# Mutating a helical minibinder against a PemK/MazF family toxin

A methionine on a short helix is the landmark of this site, surrounded by side chains from two binder helices. It belongs to the target, a type II toxin-antitoxin system PemK/MazF family toxin from Micromonosporaceae, and the binder is an 87-residue miniprotein. Every structure here is computed, and every verdict on binding comes from prediction rather than measurement.

Target sequence: MRRGTVVGHALRDRRFVVVSCQAITDTGTVVVAEIADAVPSGARGMLAVPLTDADPVPGAVLSWRINYMAADRLGGQLGELSAETVERLDMALRATLDL

Starting binder: NELEKLIKEFIKLAKEYEKALKKDPKKAEKLLKKMVKVAKKILKVAKSKASRYIIKKFLEAAQEAGQSSAHAQLALSYARLIIKKLQ

The two are predicted to dock like this:
């Protein structure tokens, strides 16, 4: 499990991508961003990253829906985001956090 | 070089845009139009996919800024990111 890994939720029909560095992720608690079924309407959609055929699931990463989660609360790994999608997510996260 | 000149102009406009957003929406709109022109020139010479992505996001937000204060703020956010990435 690393930055860019797409995971499910153990108990809910929710999907996330790991955004924490390896040092944090290896502690057994990860920082994730939620994946929605579509890009939301309105201004917040400018901070969403649409997924493509190169990604393991459809939808969009919501760069402002950030949580920390214990790794045992996560479901199965669904694959890795493409390098291009991770790069776009990096930019969306920076825009969201003003970094 | 040409990119450095464009980034310097864009930085100047972005600082004025940020100030105007609080005080003078009509001035902010005029400044944003100038920023759009400079950003389109930057896009012509920007080579990285990340740089091109954030410039396109800025242009999208700027297009909607007249309809929504949220889009005007997002244009500023992406403008700051362009500056940080390319400065």
């Amino acid at each position: 499990m690393r930055r860019g890994t797409v995971v499910g939720h153990a108990l809910r029909d929710r999907r996330f991508v790991v955004v924490s560095c390896q040092a944090i992720t290896d502690t057994g608690t990860v920082v994730v961003a939620e994946i929605a079924d579509a890009v939301p309407s309105g201004a917040r959609g400018m901070l969403a990253v649409p997924l493509t055929d190169a990604d393991p699931v459809p939808g969009a990463v919501l760069s402002w829906r950030i949580n920390y989660m214990a790794a045992d609360r996560l479901g199965g790994q669904l694959g890795e985001l493409s390098a291009e999608t991770v790069e776009r997510l990096d930019m969306a996260l920076r825009a969201t956090l003003d970094l | 070089n040409e990119l450095e000149k464009l980034i310097k102009e864009f930085i100047k406009l972005a600082k004025e845009y940020e100030k105007a957003l609080k005080k003078d929406p009509k001035k902010a709109e005029k400044l944003l139009k100038k920023m759009v022109k400079v950003a389109k020139k930057i896009l012509k010479v920007a080579k990285s996919k990340a740089s091109r992505y954030i410039i396109k996001k800025f242009l999208e937000a700027a297009q909607e800024a007249g309809q929504s204060s949220a889009h005007a703020q997002l244009a500023l956010s992406y403008a700051r990111l362009i500056i940080k990435k390319l400065q």

That methionine, the target's Met46, sits with Ala43 and Leu47 in one helical patch. A second target helix supplies Glu87, Arg88, Met91, Arg94 and Ala95, with Asp98 and Leu99 just beyond. The binder's helices 3 and 4 lie across both patches. Each mutant is built on the reference, meaning the best design so far, and compared with it.

## H71Y

H71Y likely favors complex formation. In binder helix 4, His71 rests against the target's Ala43 and Met46. Tyrosine keeps those contacts, extends to Gly42, and hydrogen-bonds to the backbone of Gly42 and Ala43. Its longer reach plausibly brings a hydroxyl to backbone groups that histidine leaves unused. This mutant becomes the reference.

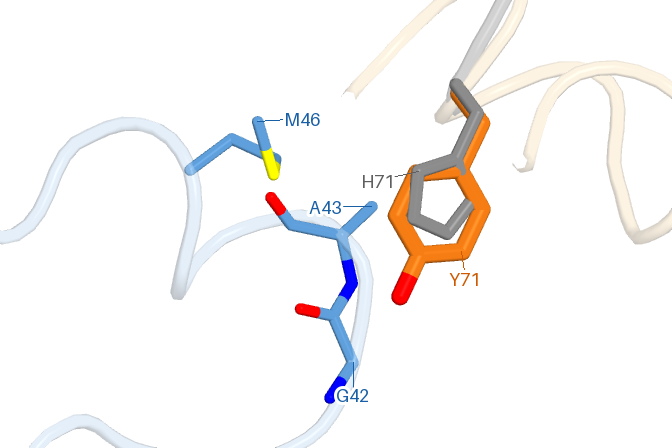
H71Y beside Gly42, Ala43 and Met46, with the old side chain in gray, the new one in orange and target residues in blue. Here and below, any dashes link polar atoms that lie close in one sampled model; some don't hold up in repeat predictions, and the text doesn't count them.

## A61M, L74F and Y78F

The predicted affinity of the A61M, L74F, Y78F mutant comes out far behind the reference. Binder Met61 meets the target's Met46, which alanine only grazes, but Phe74 loses leucine's contact with that same methionine. Phe78 still lies against target Leu47 and Ala95, yet lacks the hydroxyl that bonds to the Met46 backbone. Any of the three mutations could be responsible, and none is kept.

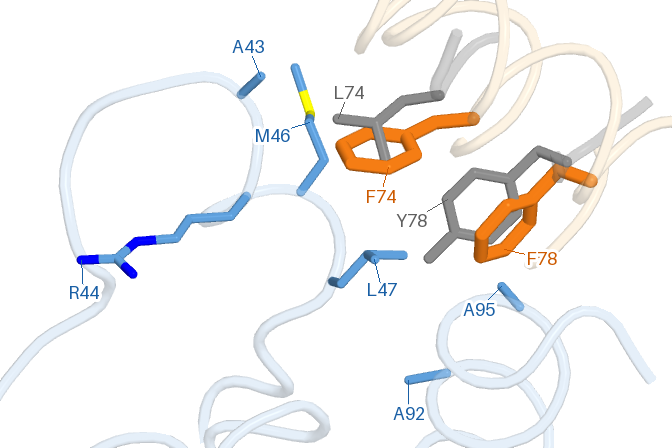
L74F and Y78F among target Ala43, Met46, Leu47 and Ala95.

## A61V

The A61V mutant is modelled as a much worse binder than the reference. Valine, in helix 3, gains contact with the target's Met46, but helix 4 pays: Leu74 leaves target Ala43, Leu81 leaves Ala95, and Lys84 loses its salt bridge to Asp98. Extra bulk here may shift how the binder sits, and β-branched valine is also a poorer helix former than alanine. Ala61 stays.

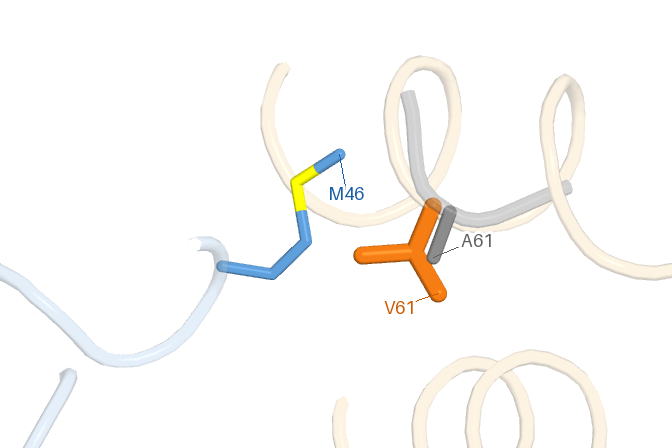
A61V next to target Met46.

## A61R

A61R on the target: probable severe impairment. The prediction finds no reliable placement for the binder, so there are no new contacts to read. Together with the valine and methionine mutants, this suggests that the space beside the target's Met46 suits a small side chain. The mutation is dropped.

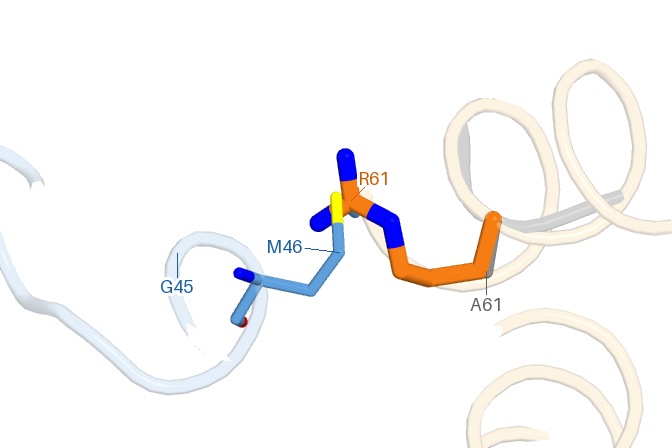
A61R laid onto the earlier design's pose, near target Gly45 and Met46.

## L74W

L74W likely disfavors complex formation, and strongly. Like leucine, tryptophan touches the target's Ala43, Met46 and Leu47, and it adds a hydrogen bond to the Ala43 backbone. Its binder neighbours suffer, however: Tyr71 loses target Gly42, Tyr78 loses Leu47, and Lys84 loses its bond to the Asp98 backbone. A large ring probably crowds this spot, which also fits the phenylalanine mutant. Leu74 remains.

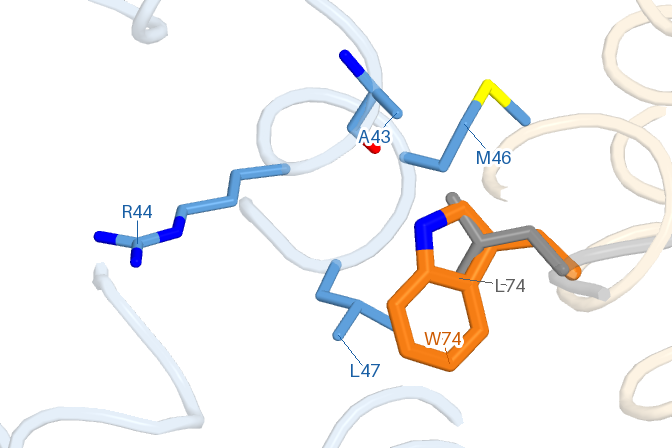
L74W against target Ala43, Arg44, Met46 and Leu47.

## L81A

The computed affinity of the L81A mutant falls far below that of the reference. Leu81 in helix 4 covers the target's Met91, Arg94 and Ala95, and with alanine the complex has no dependable model. A lone methyl group presumably cannot fill that largely nonpolar space, so the leucine is retained.

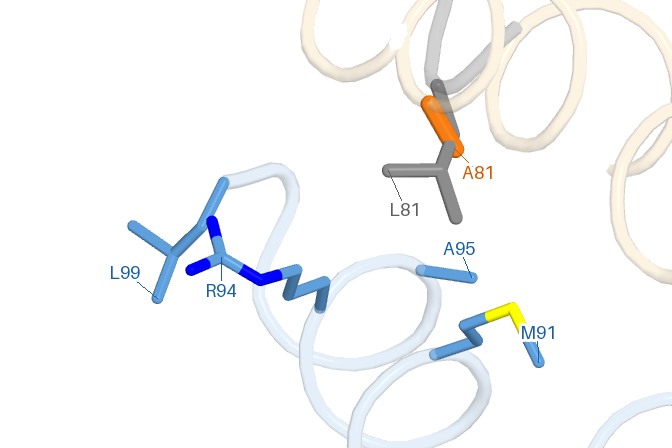
L81A facing target Met91, Arg94, Ala95 and Leu99.

## E60I and R80Q

The E60I, R80Q mutant is predicted to bind far worse than the reference. Binder Ile60 touches the target's Met46, as glutamate does, while neutral Gln80 gives up arginine's salt bridge to target Asp98. Binder Tyr53 also slips off Met91, and Tyr71 off Gly42 and Met46. A greasier side chain beside the methionine does not guarantee a gain, though the two mutations cannot be judged separately. Both are discarded.

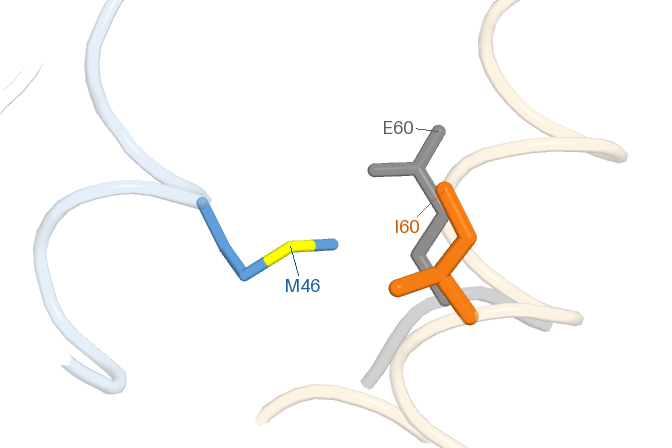
E60I beside target Met46.

## Y78R

Y78R on the target: a large predicted impairment. Tyr78 in helix 4 spans both target patches, lying against Leu47 and Ala95 while bonding to the Met46 backbone. With arginine, no trustworthy binding arrangement emerges. A flexible, charged chain is probably a poor substitute for a ring with a well-placed hydroxyl. The reference is unchanged.

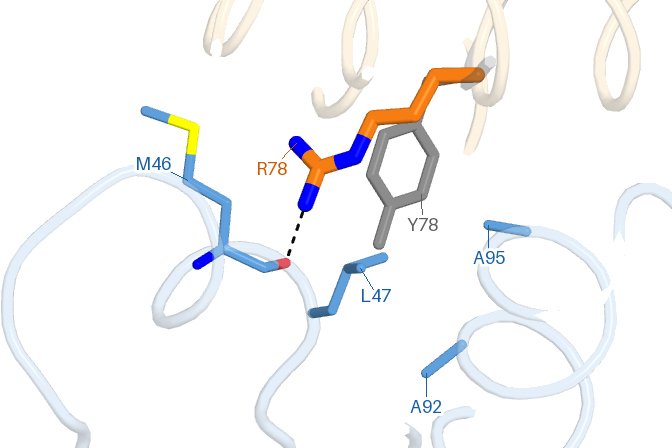
Y78R among target Met46, Leu47, Ala92 and Ala95.

## A50G, Y53F and K57R

Together, A50G, Y53F and K57R likely disfavor complex formation. All three lie in helix 3. Gly50 loses alanine's packing against the target's Glu87 and Met91, though its backbone bonds to Glu87. Phe53 keeps tyrosine's contacts with target Arg88 and Met91, and Arg57 keeps lysine's bond to the Met46 backbone while adding one to Ala48. Lost packing or glycine's flexibility might outweigh that addition, but the contacts do not settle the cause. The set is not carried forward.

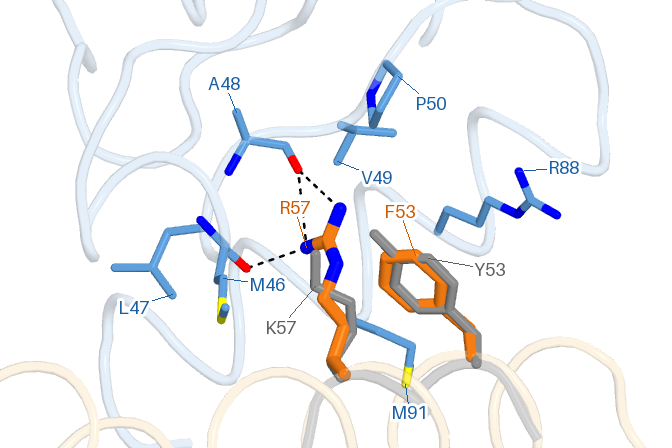
K57R and Y53F near target Met46, Ala48, Arg88 and Met91.

## A61R and L81N

In predicted affinity, the A61R, L81N mutant trails the reference by a wide margin. No convincing complex is modelled. A61R has that effect alone, so little can be concluded about Asn81, although a short polar amide looks ill suited to replace leucine against the target's Met91 and Ala95. Neither mutation is adopted.

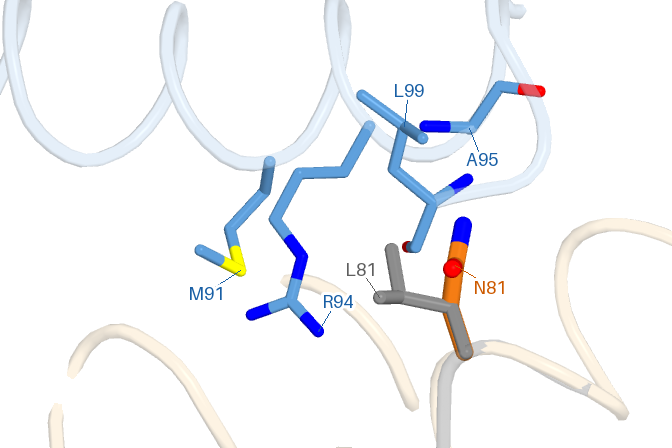
L81N laid onto the earlier design's pose, near target Met91, Arg94, Ala95 and Leu99.

## K49P and Y53F

The K49P, Y53F mutant is expected to be a better binder than the reference. Lys49 only brushes the target's Glu84 and Glu87, whereas proline nestles against both. Phe53 adds target Ala92 to its Arg88 and Met91 contacts, and the backbone of binder Ala50 now bonds to Glu87. Proline is well tolerated at the start of a helix and may steady this one.

There are costs: binder Leu81 leaves Met91, and binder Lys84 loses its bonds to Asp98 and sits near the like-charged Arg94. Since Y53F also appears in an unfavorable set, the credit goes only to the pair, which enters the reference.

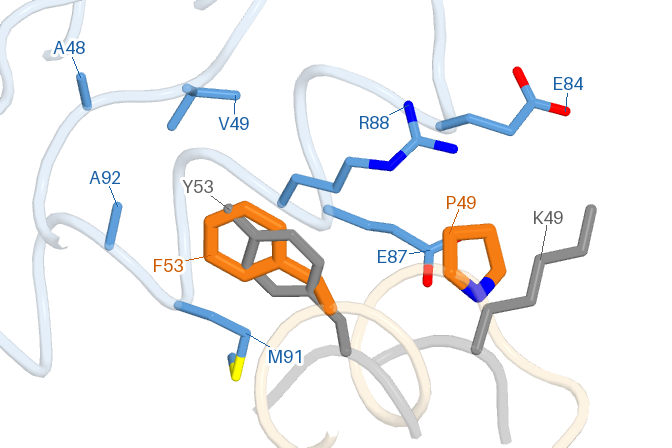
Y53F and K49P against target Glu84, Glu87, Arg88, Met91 and Ala92.

## S48R, E60G and K84R

S48R, E60G and K84R on the target: probable major impairment. Binder Arg48, in the loop before helix 3, finds no lasting partner, and Gly60 nearly loses contact with the target's Met46. Binder Arg84 bonds to the backbone of target Leu99, but Pro49 and Ala50 both let go of Glu87, and Phe53 of Ala92. A mid-helix glycine or the altered loop could be unsettling helix 3. The reference stands.

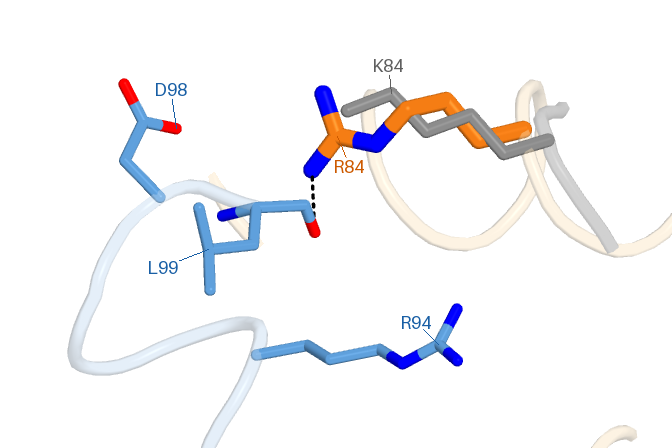
K84R near target Arg94, Asp98 and Leu99.

## A50Y

A50Y likely disfavors complex formation to a large degree. Binder Ala50 sits close to the target, with its backbone bonded to Glu87 and its methyl against Met91. The tyrosine mutant yields no credible docked structure, probably because the ring cannot fit where the helices approach so closely. Ala50 is kept.

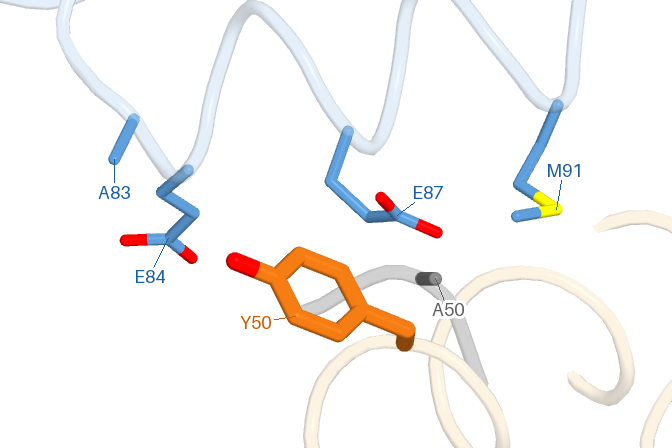
A50Y beside target Ala83, Glu84, Glu87 and Met91.

## K57Q, A70E and R80K

The modelled affinity of the K57Q, A70E, R80K mutant comes out ahead of the reference. Binder Gln57 lies against the target's Met46 and bonds to its backbone, a bond that lysine makes in an earlier reference but not in this one. Glu70, like alanine, only skims target Ala43, and Lys80 drops arginine's faint contact with Asp98. A neutral amide may suit the methionine's surroundings, and the lower positive charge may help near the target's arginines. No mutation is isolated, and all three join the reference.

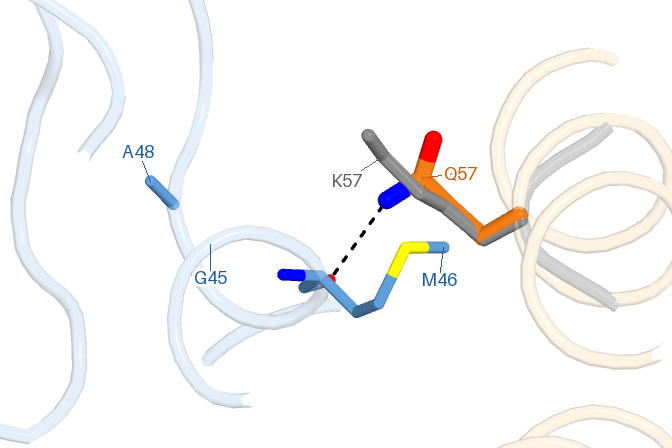
K57Q near target Gly45, Met46 and Ala48.

## F53Y, E70S and Y71H

The F53Y, E70S, Y71H mutant is predicted to be a worse binder than the reference. Binder Tyr53 preserves phenylalanine's packing and adds a bond to the backbone of target Ala48, while Ser70 stays marginal. His71 touches the target's Gly42, Ala43 and Met46 but makes none of tyrosine's backbone bonds. That loss is the likeliest cause, given the result for H71Y alone. These mutations are set aside.

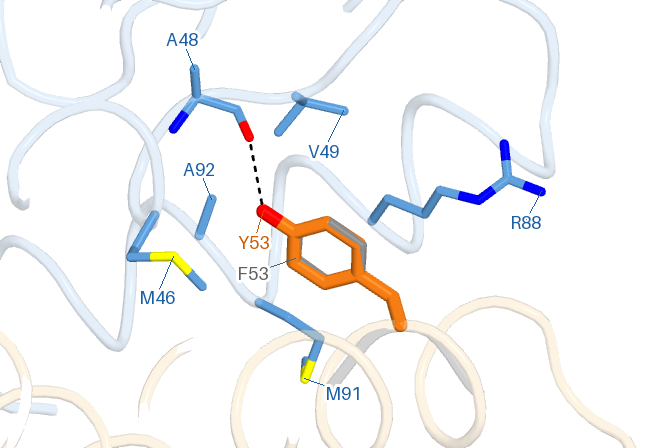
F53Y among target Ala48, Arg88, Met91 and Ala92.

## N1S, A50G and K85V

N1S, A50G and K85V on the target: probably a wash. Binder residue 1 makes no lasting contact either way, and Val85 only grazes the target's Met91 and Arg94. Gly50 keeps the backbone bond to Glu87 but loses Met91, which binder Leu81 regains. Glycine is therefore tolerable in this setting, perhaps through that compensation. With no clear gain, the reference is retained.

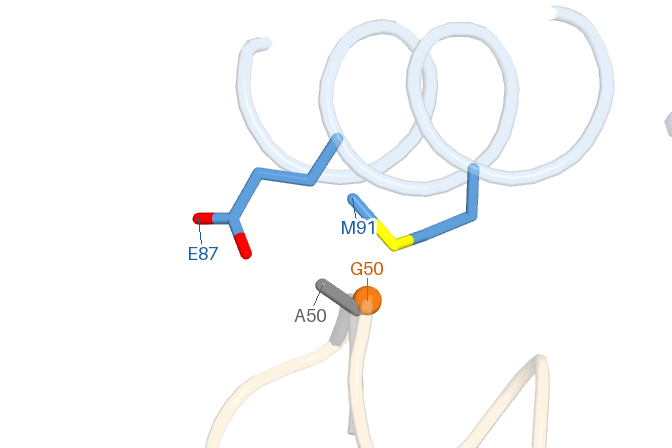
A50G next to target Glu87 and Met91.

## L81V and K84R

L81V with K84R likely weakens complex formation sharply. Binder Val81 still touches the target's Arg94 and Ala95. Binder Arg84 keeps lysine's bond to the Leu99 backbone, packs against that residue, and gains a salt bridge and backbone bond to Asp98. Across the interface, though, Pro49 leaves target Glu84 and Glu87, and Ala50 loses its Glu87 bond.

Both K84R mutants lose this grip on Glu87, hinting that arginine tilts the binder, although the shorter valine could also contribute. The pair is not kept.

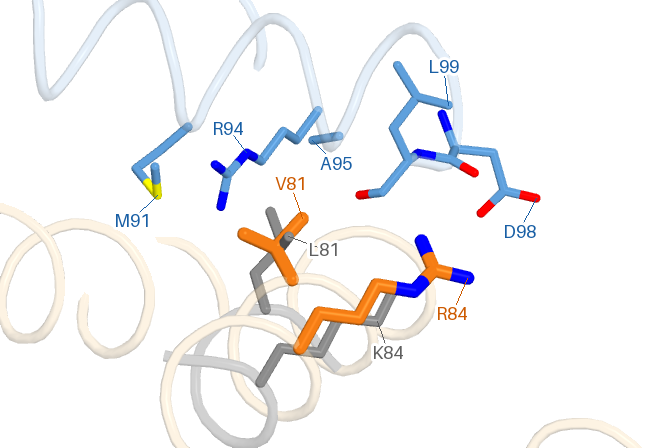
L81V and K84R near target Met91, Arg94, Ala95, Asp98 and Leu99.

## The final design

The best design overall carries K49P, Y53F, K57Q, A70E, H71Y and R80K. It is predicted to bind far better than the starting design, with a confidently modelled interface.

Final binder: NELEKLIKEFIKLAKEYEKALKKDPKKAEKLLKKMVKVAKKILKVAKSPASRFIIKQFLEAAQEAGQSSEYAQLALSYAKLIIKKLQ

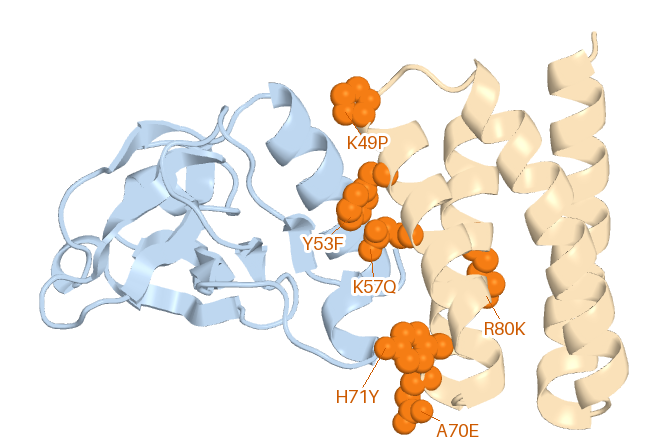
The final complex, with the target in pale blue, the binder in pale orange and side chains that differ from the start as orange spheres.

## What the target wants

Around the target's Met46, the predictions favor snug packing combined with hydrogen bonds to exposed backbone. Binder Tyr71 reaches the Gly42 and Ala43 backbone, Tyr78 and Gln57 reach that of Met46, and Leu74 and Glu60 pack alongside. Tyr71 is the one gain shown by a single mutation.

Along the target's Glu84 to Ala95 stretch, they favor nonpolar side chains of the right size: Pro49 paired with Phe53, a small residue at 50, and leucine at 81. Ile54 also covers Met91, but its role is untested.

They disfavor anything larger than alanine at binder position 61, bulky rings at 50 and 74, arginine at 78, and a shortened side chain at 81. Arginine at 84 is suspect, though never tried alone. The best design has no salt bridge to Asp98, and a new local bond tends not to pay when packing elsewhere is lost.